# Swapping residues in a minibinder against an ABM domain-containing protein

The target is an ABM domain-containing protein from Microbacteriaceae.

Target sequence: MTAADQDAEPVVLYAEFTARADSVAVVEGLITDYAQTVRAEPGNVTFDVYRREESPAEFVVFEIYRDRAAFEAHLGAEPGRAFNEVLVQHIEGAGSDLHFLTPVTR

Starting minibinder and first baseline: QEPSFEELVRENRGYILIILQYLRHVTRGRSPELRRAVDRAYEAAKRGLSADFRGFRPAPRHLNPDALIERLLRYVRAR

The predicted pose of the binder on its target:
């Protein structure tokens, strides 16, 4: 697979972050509002937000973008910069953790 | 008046960490030197060691990952 072929492939990832105990509702509100903005992006295919049942302060966000250019446009957008700067004030650790994925099934 | 790089990192650490994780992803097939530089920058940012970013300016809103990686690499090599 060439570099140009890799750029045309969807970008698939999940993000994880854990709200501080006193901030679960705040974090849920922040990601809920942000999800509406991300889903309106032309290149966003999926932006699904979850909380773990056994650890409800832990958030998981499953994301798909049409291609590399779409994901880079998402990264360059001001709403995401602003969201991440507010988010880190309410979560444990240094910031959101990203995990890029290769599809196994089609 | 432009803020210092240290001020920008301090005020945008969450965003910088997102960008660095993407850069780690897209540089997997690049030179070992580039990969190590990106890894070092990511680990430093996680620990809040913004000093490693002195002289580095955040990329413009529409990021060019190759240009950002090159700027980070030059900065790390200069130290």

Every structure and outcome here is a computed view of the interface, not a laboratory measurement.

## Round 1

If I introduce I18R/Q21K/Y22W/D66T, does predicted binding go down?

Yes, it drops sharply, and the binder can no longer be placed reliably. In the baseline, I18 rests on target L98, Q21 hydrogen-bonds to the target's S96 and L98 backbone, and Y22 lies against target F71, E72, L75 and F100. Added charge and bulk may disrupt this largely nonpolar patch.

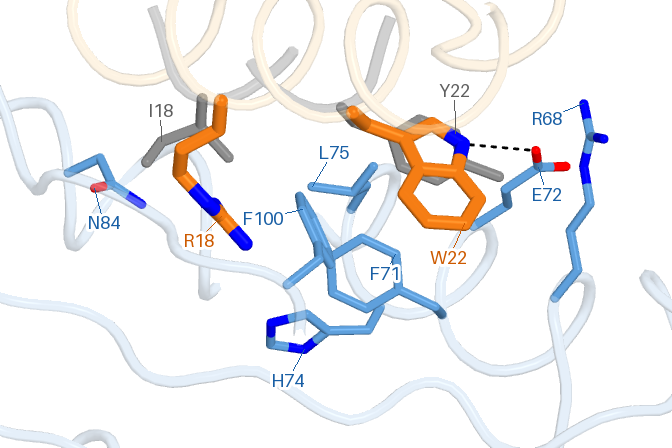
Y22W/I18R near target F71, E72, L75 and F100, with old side chains gray, new ones orange and target residues blue. Here and below, any dashes link polar atoms that lie close in one sampled model; a bond that most other predictions lack is treated as absent in the text.

## Round 2

Is G14L/I18L an upgrade?

No, a predicted downgrade. Binder L14 reaches target V88 and binder L18 keeps the contact with target L98, but binder N12 loses its hydrogen bond to target R81. A side chain in place of glycine may hinder the helix from seating closely.

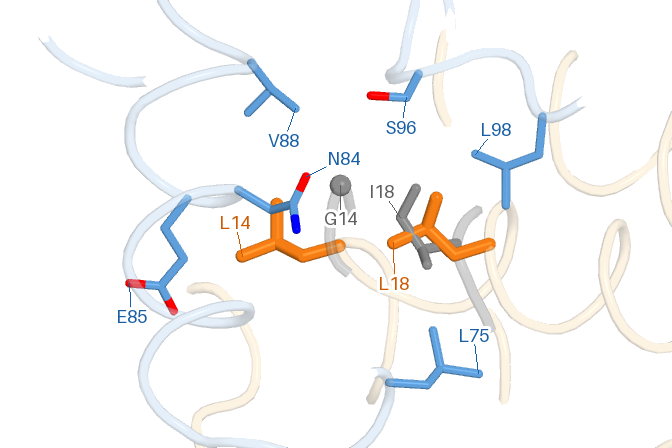
I18L/G14L near target N84, V88 and L98.

## Round 3

How does G14Y/I18H change affinity for the target?

It is predicted to lower it. The tyrosine meets target N84, E85 and V88, and the histidine hydrogen-bonds to target S96. Yet the binder shifts, and its N12 and Y15 lose their hydrogen bonds to target R81 and L75. The new contacts apparently cannot repay that displacement.

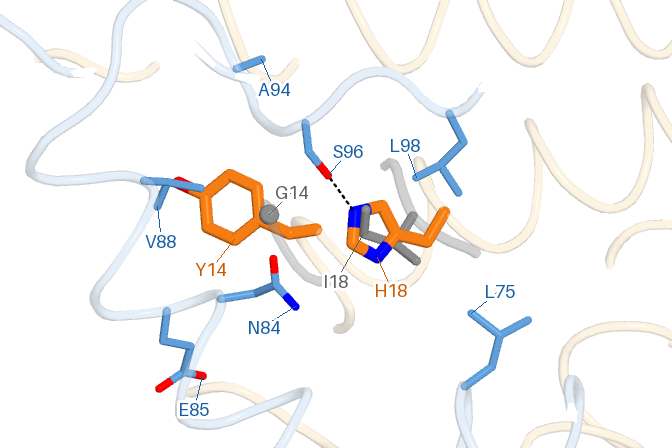
G14Y/I18H near target N84, E85, V88 and S96.

## Round 4

How would you characterise the effect of Y15F/I18L/L63G/E70R?

Neutral: modelled binding is about the same, though the binder shifts. Without its hydroxyl, binder residue 15 trades a hydrogen bond to the target's L75 backbone for packing against that residue. Binder L18 still meets target L98, while binder G63 and R70 make no lasting contact. The baseline stays.

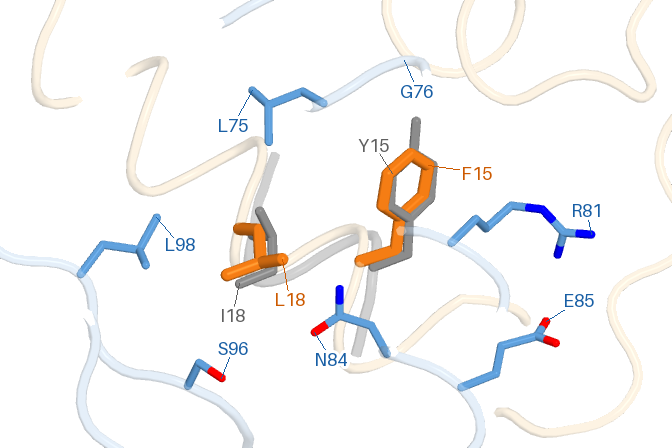
Y15F/I18L near target L75, R81 and L98.

## Round 5

In your view, is E11G/R13N/Y22F/H25Y a gain or a loss?

Seemingly a loss, as computed. Binder F22 keeps much of its packing but lacks the hydroxyl that bonded to target R68 and E72. It also leaves target F100, which binder Y25 still touches. Binder residues 13 and 12 lose target A94 and R81 respectively, so the hydroxyl is only one suspect.

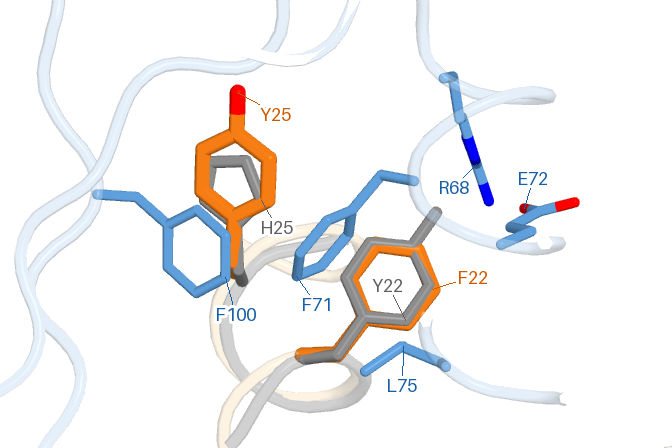
Y22F/H25Y near target R68, E72 and F100.

## Round 6

So if I introduce S4T/N12V/Y15F/V38A, does binding go down?

Yes, it is predicted to drop. Binder V12 leans on target E85 but cannot make asparagine's hydrogen bond to target R81, and binder F15 gives up the bond to target L75. The other swaps have no steady target contact, so these polar losses are a plausible cause.

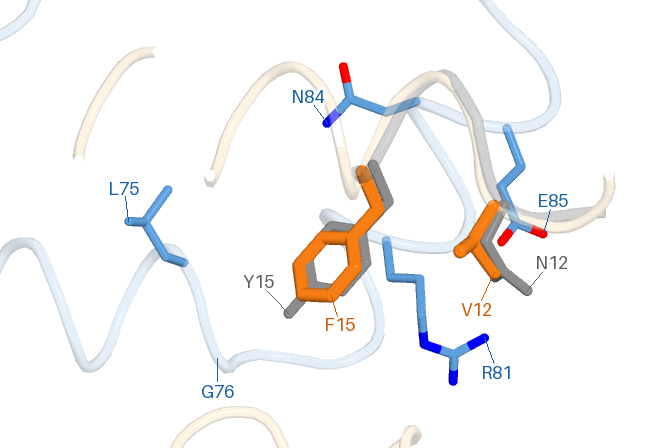
Y15F/N12V near target L75, R81 and E85.

## Round 7

Is G14H/Y22V an upgrade?

No, a large predicted downgrade, leaving no dependable model of the complex. Valine can neither span the target's F71, L75 and F100 as tyrosine does nor bond to its R68 and E72. Histidine may also crowd the spot where glycine grazes target N84 and V88.

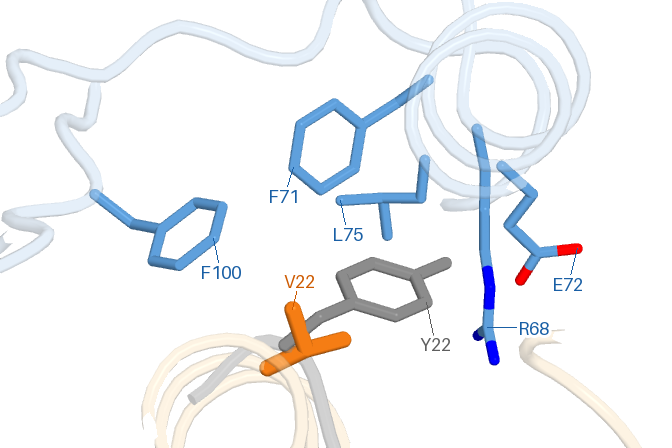
Y22V near target R68, F71, E72, L75 and F100.

## Round 8

How does G14Y/Q21H change affinity?

It lowers predicted affinity greatly, and the binder's placement becomes uncertain. G14Y still allows a defined complex in round 3, which casts suspicion on Q21H or the pairing. Histidine may be unable to reproduce glutamine's hydrogen bonds to the target's S96 and L98 backbone.

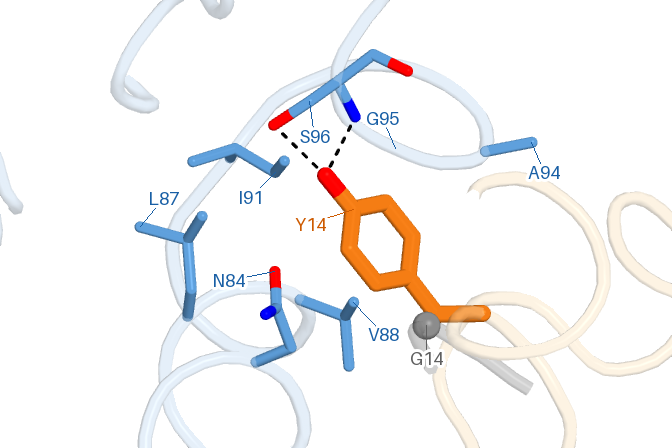
G14Y near target N84, L87, V88 and A94.

## Round 9

What is the effect of R13P/G14L/Y15F/L17M on binding?

Very unfavourable in the prediction, with no trustworthy arrangement to inspect. Baseline residues R13 and L17 both lean on target A94. A rigid proline followed by leucine in place of glycine could distort the entry to the binder's second helix.

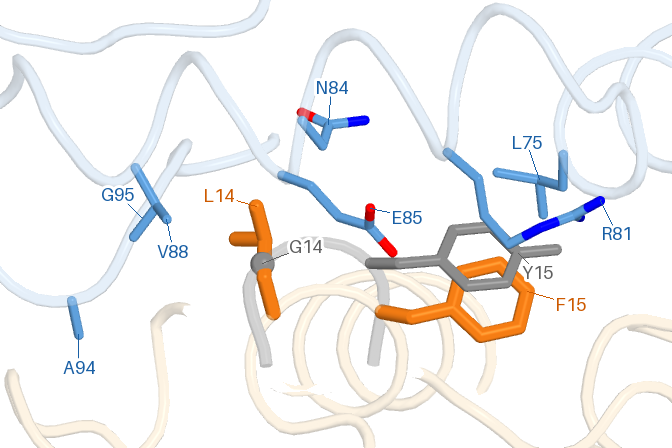
G14L/Y15F near target L75, R81, N84 and V88.

## Round 10

Would you call Y15F/L49V/F53K/D66R a gain or a loss?

A predicted gain, and all four swaps enter the baseline. Two previously idle binder positions engage: V49 packs against target A94, and K53, in a loop, hydrogen-bonds to the backbone of target V88, I91 and G93, despite the target's positive R20 nearby. These additions may outweigh the hydrogen bonds lost at binder positions 12 and 15. Binder R66 makes no lasting contact.

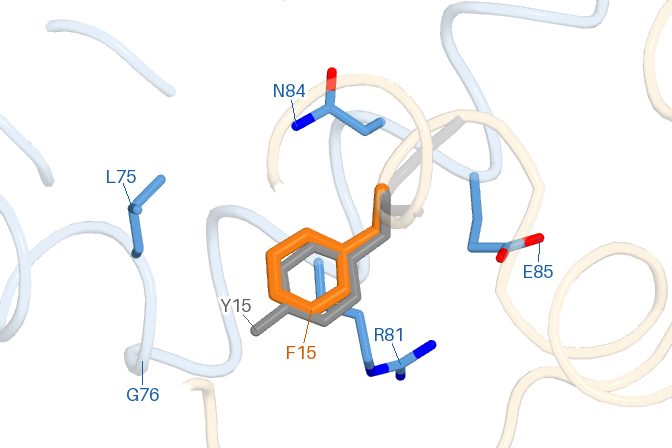
Y15F near target L75, G76 and R81.

## Round 11

If I introduce L17I/K53A, does binding go down?

No, it is predicted to hold steady, and the baseline stays. Binder I17 still meets target A94. Alanine gives up lysine's backbone bonds but also removes a positive charge beside target R20. Either these effects cancel or those bonds matter little.

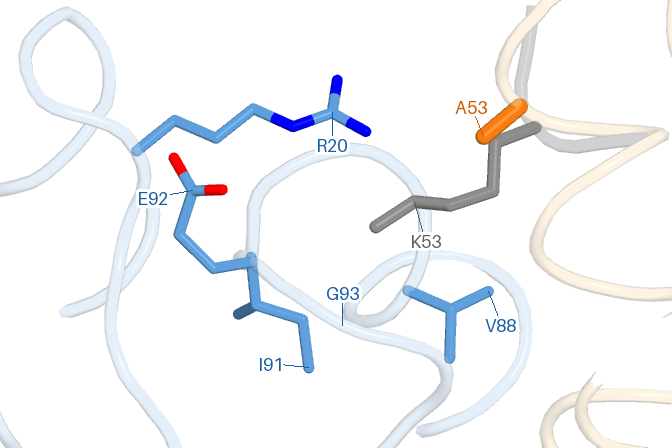
K53A near target R20, V88, I91 and G93.

## Round 12

Is I18V/L73R an upgrade?

Yes, a large predicted upgrade, and the new baseline. Binder R73, on the fourth helix, forms a salt bridge with target E72 where leucine had no steady contact. The smaller V18 only brushes target N84 and L98, while the binder's N12 regains target R81 and its F15 reaches target G80. Charge pairing and closer seating may both help, but neither swap is tested alone.

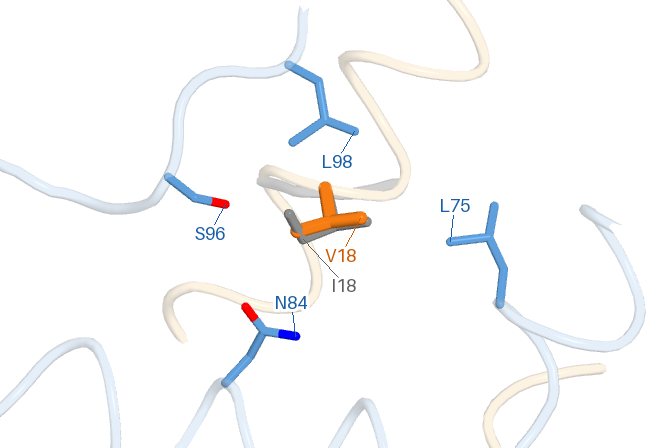
I18V near target L75, N84 and L98.

## Round 13

What does I19V/E70R do to affinity?

It is expected to lower it steeply. Direct contacts do not explain this: neither new residue holds the target, and an apparent repulsion from target E72 disappears. Elsewhere, binder F15 and R61 lose their packing against target G80 and R81, suggesting an indirect effect.

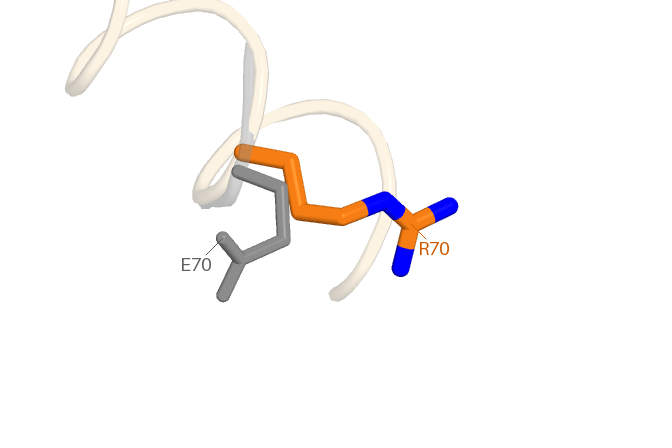
E70R, with no target residue near enough to show.

## Round 14

How would you describe the effect of L17I/F56Y?

Unfavourable: modelled binding suffers badly. Binder Y56 gains target V88 and Q89, but binder I17 now only skims target A94, and binder N12 and L63 lose their hydrogen bonds to target R81. Isoleucine branches close to the backbone and may fit this baseline less well than the previous one.

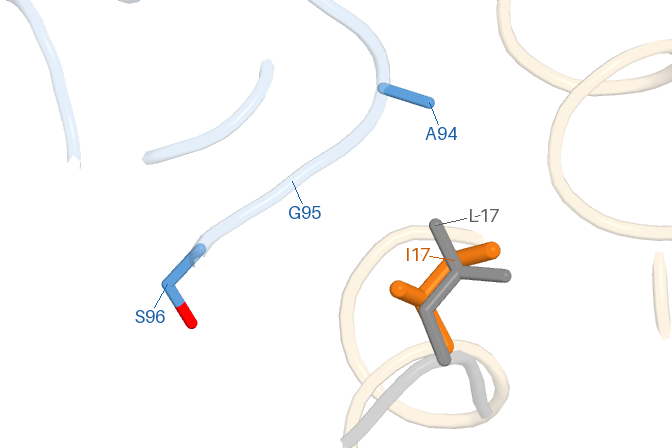
L17I near target A94, G95 and S96.

## Round 15

Is Q21L/K46R/R57A/R61P a gain or a loss, as you see it?

Seemingly a heavy loss, going by the prediction. Leucine touches target D97 and L98 but cannot make glutamine's bonds to the target backbone. Replacing the binder's loop residues R57 and R61 also removes their salt bridges to target E85. New packing between binder R46 and target A94 appears to be poor compensation.

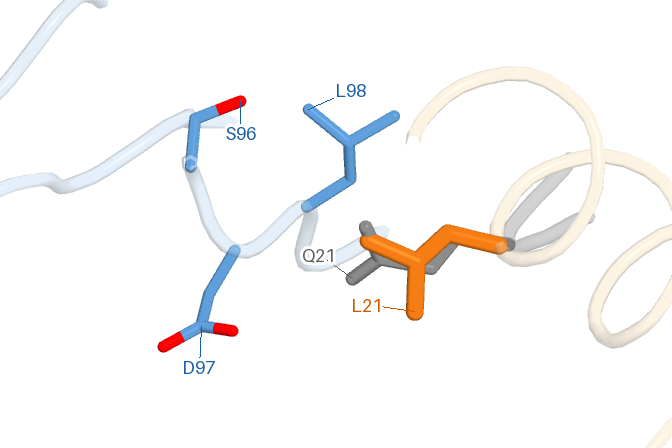
Q21L near target S96, D97 and L98.

## Round 16

So if I introduce L17I/I19V, does binding fall?

Yes, the prediction is that it falls. Locally little looks amiss, since binder I17 keeps target A94 and binder V19 gains target L75. However, binder N12 and F15 lose target R81 and G80 respectively, so even conservative swaps may unsettle their neighbours.

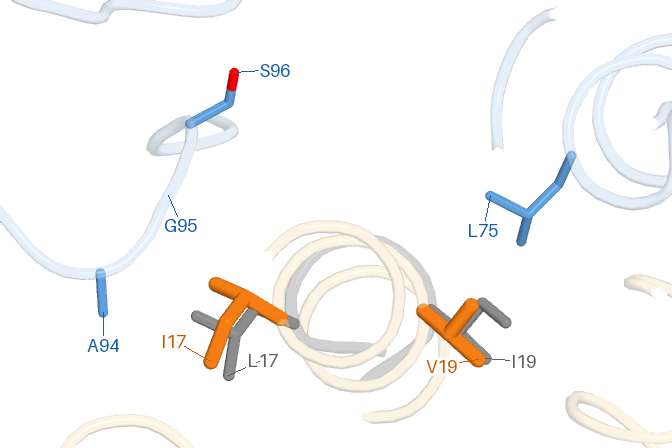
L17I/I19V near target L75 and A94.

## Round 17

Is L63G/N64Q/I69A/R73L an upgrade?

No, a severe downgrade as modelled. Binder L73 touches target E72 but cannot pair with its charge, and binder A69 falls short of target L75. Binder residues 63 and 12 also lose their hydrogen bonds to target R81. This fits a useful role for the salt bridge without isolating it.

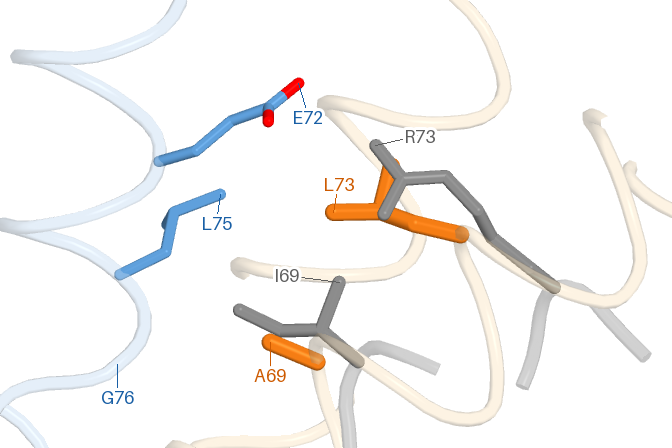
I69A/R73L near target E72, L75 and G76.

## Round 18

How does R13A/F15Y/S50Q/L63Y change affinity?

It lowers computed affinity by a wide margin. Binder Y15 recovers its bond to the target's L75 backbone, and new backbone bonds reach target E85. But binder residue 13 leaves target V88, and binder residues 12, 61 and 63 loosen their hold on target R81, which may cost more.

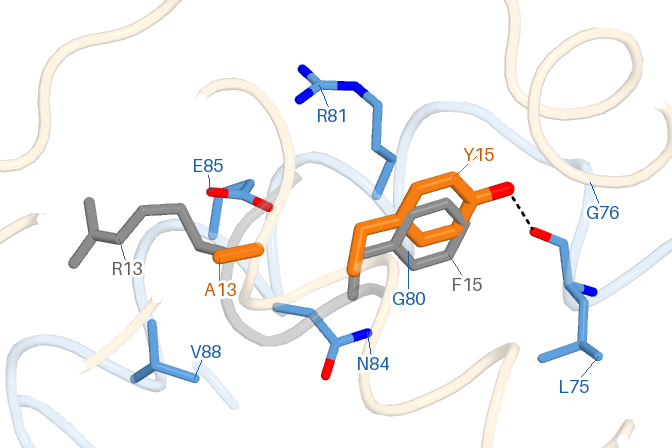
F15Y/R13A near target L75, R81, E85 and V88.

## Round 19

What effect does T27A/F56Y have on binding?

Neutral: predicted binding is essentially unaltered, and the baseline stays. Binder A27 makes no lasting contact, while binder Y56 hydrogen-bonds to target E85 with no evident benefit. Tolerance of F56Y here suggests that the loss in round 14 comes from L17I or the combination.

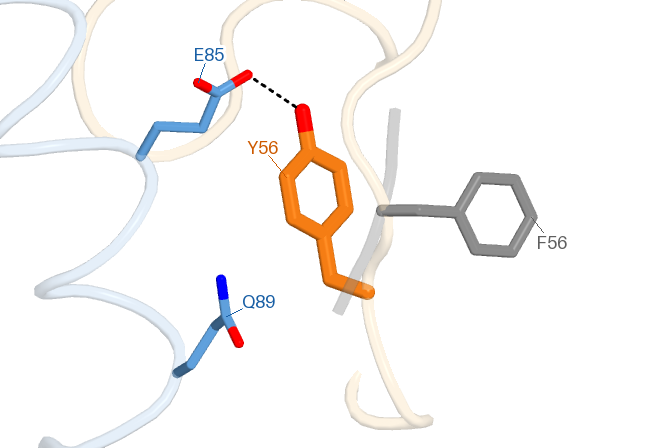
F56Y near target E85 and Q89.

## Which design comes out best?

The baseline from round 12 does. It carries Y15F/I18V/L49V/F53K/D66R/L73R and is predicted to bind far better than the start, with a confidently modelled interface.

Final sequence: QEPSFEELVRENRGFILVILQYLRHVTRGRSPELRRAVDRAYEAAKRGVSADKRGFRPAPRHLNPRALIERLRRYVRAR

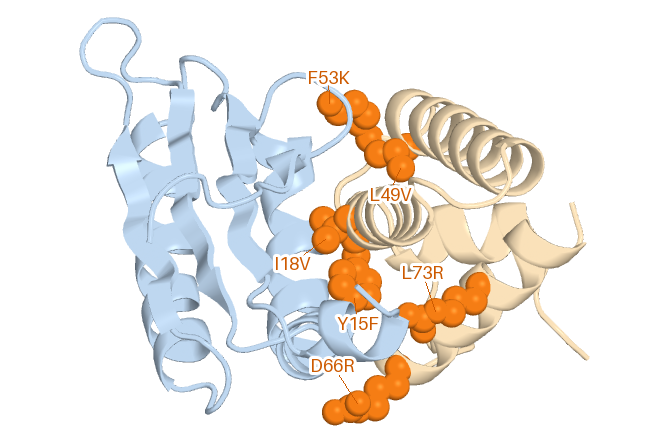
The final complex, with the target pale blue, the binder pale orange and side chains that differ from the start as orange spheres.

## What does this target want from a binder?

The predictions favour a second helix that keeps Q21, whose amide bonds to the target's S96 and L98 backbone, and Y22, whose ring covers target F71, L75 and F100 while its hydroxyl reaches target E72. Around these, they favour glycine at binder position 14, phenylalanine at 15 against target G80 and R81, a small nonpolar residue at 18 and isoleucine at 19. Binder L17 and V49 supply nonpolar packing against target A94.

Along the target's helices, the favoured design pairs binder R73 with target E72, and binder R57 and R61 with target E85. Binder I69 rests on target L75, while binder N12, P65 and the backbone of L63 gather around target R81.

Because swaps always come in groups, these preferences are inferences. The predictions argue against bulk at binder position 14, replacing Q21 or Y22, removing the salt-bridging arginines, and adding contacts at the expense of those around target R81.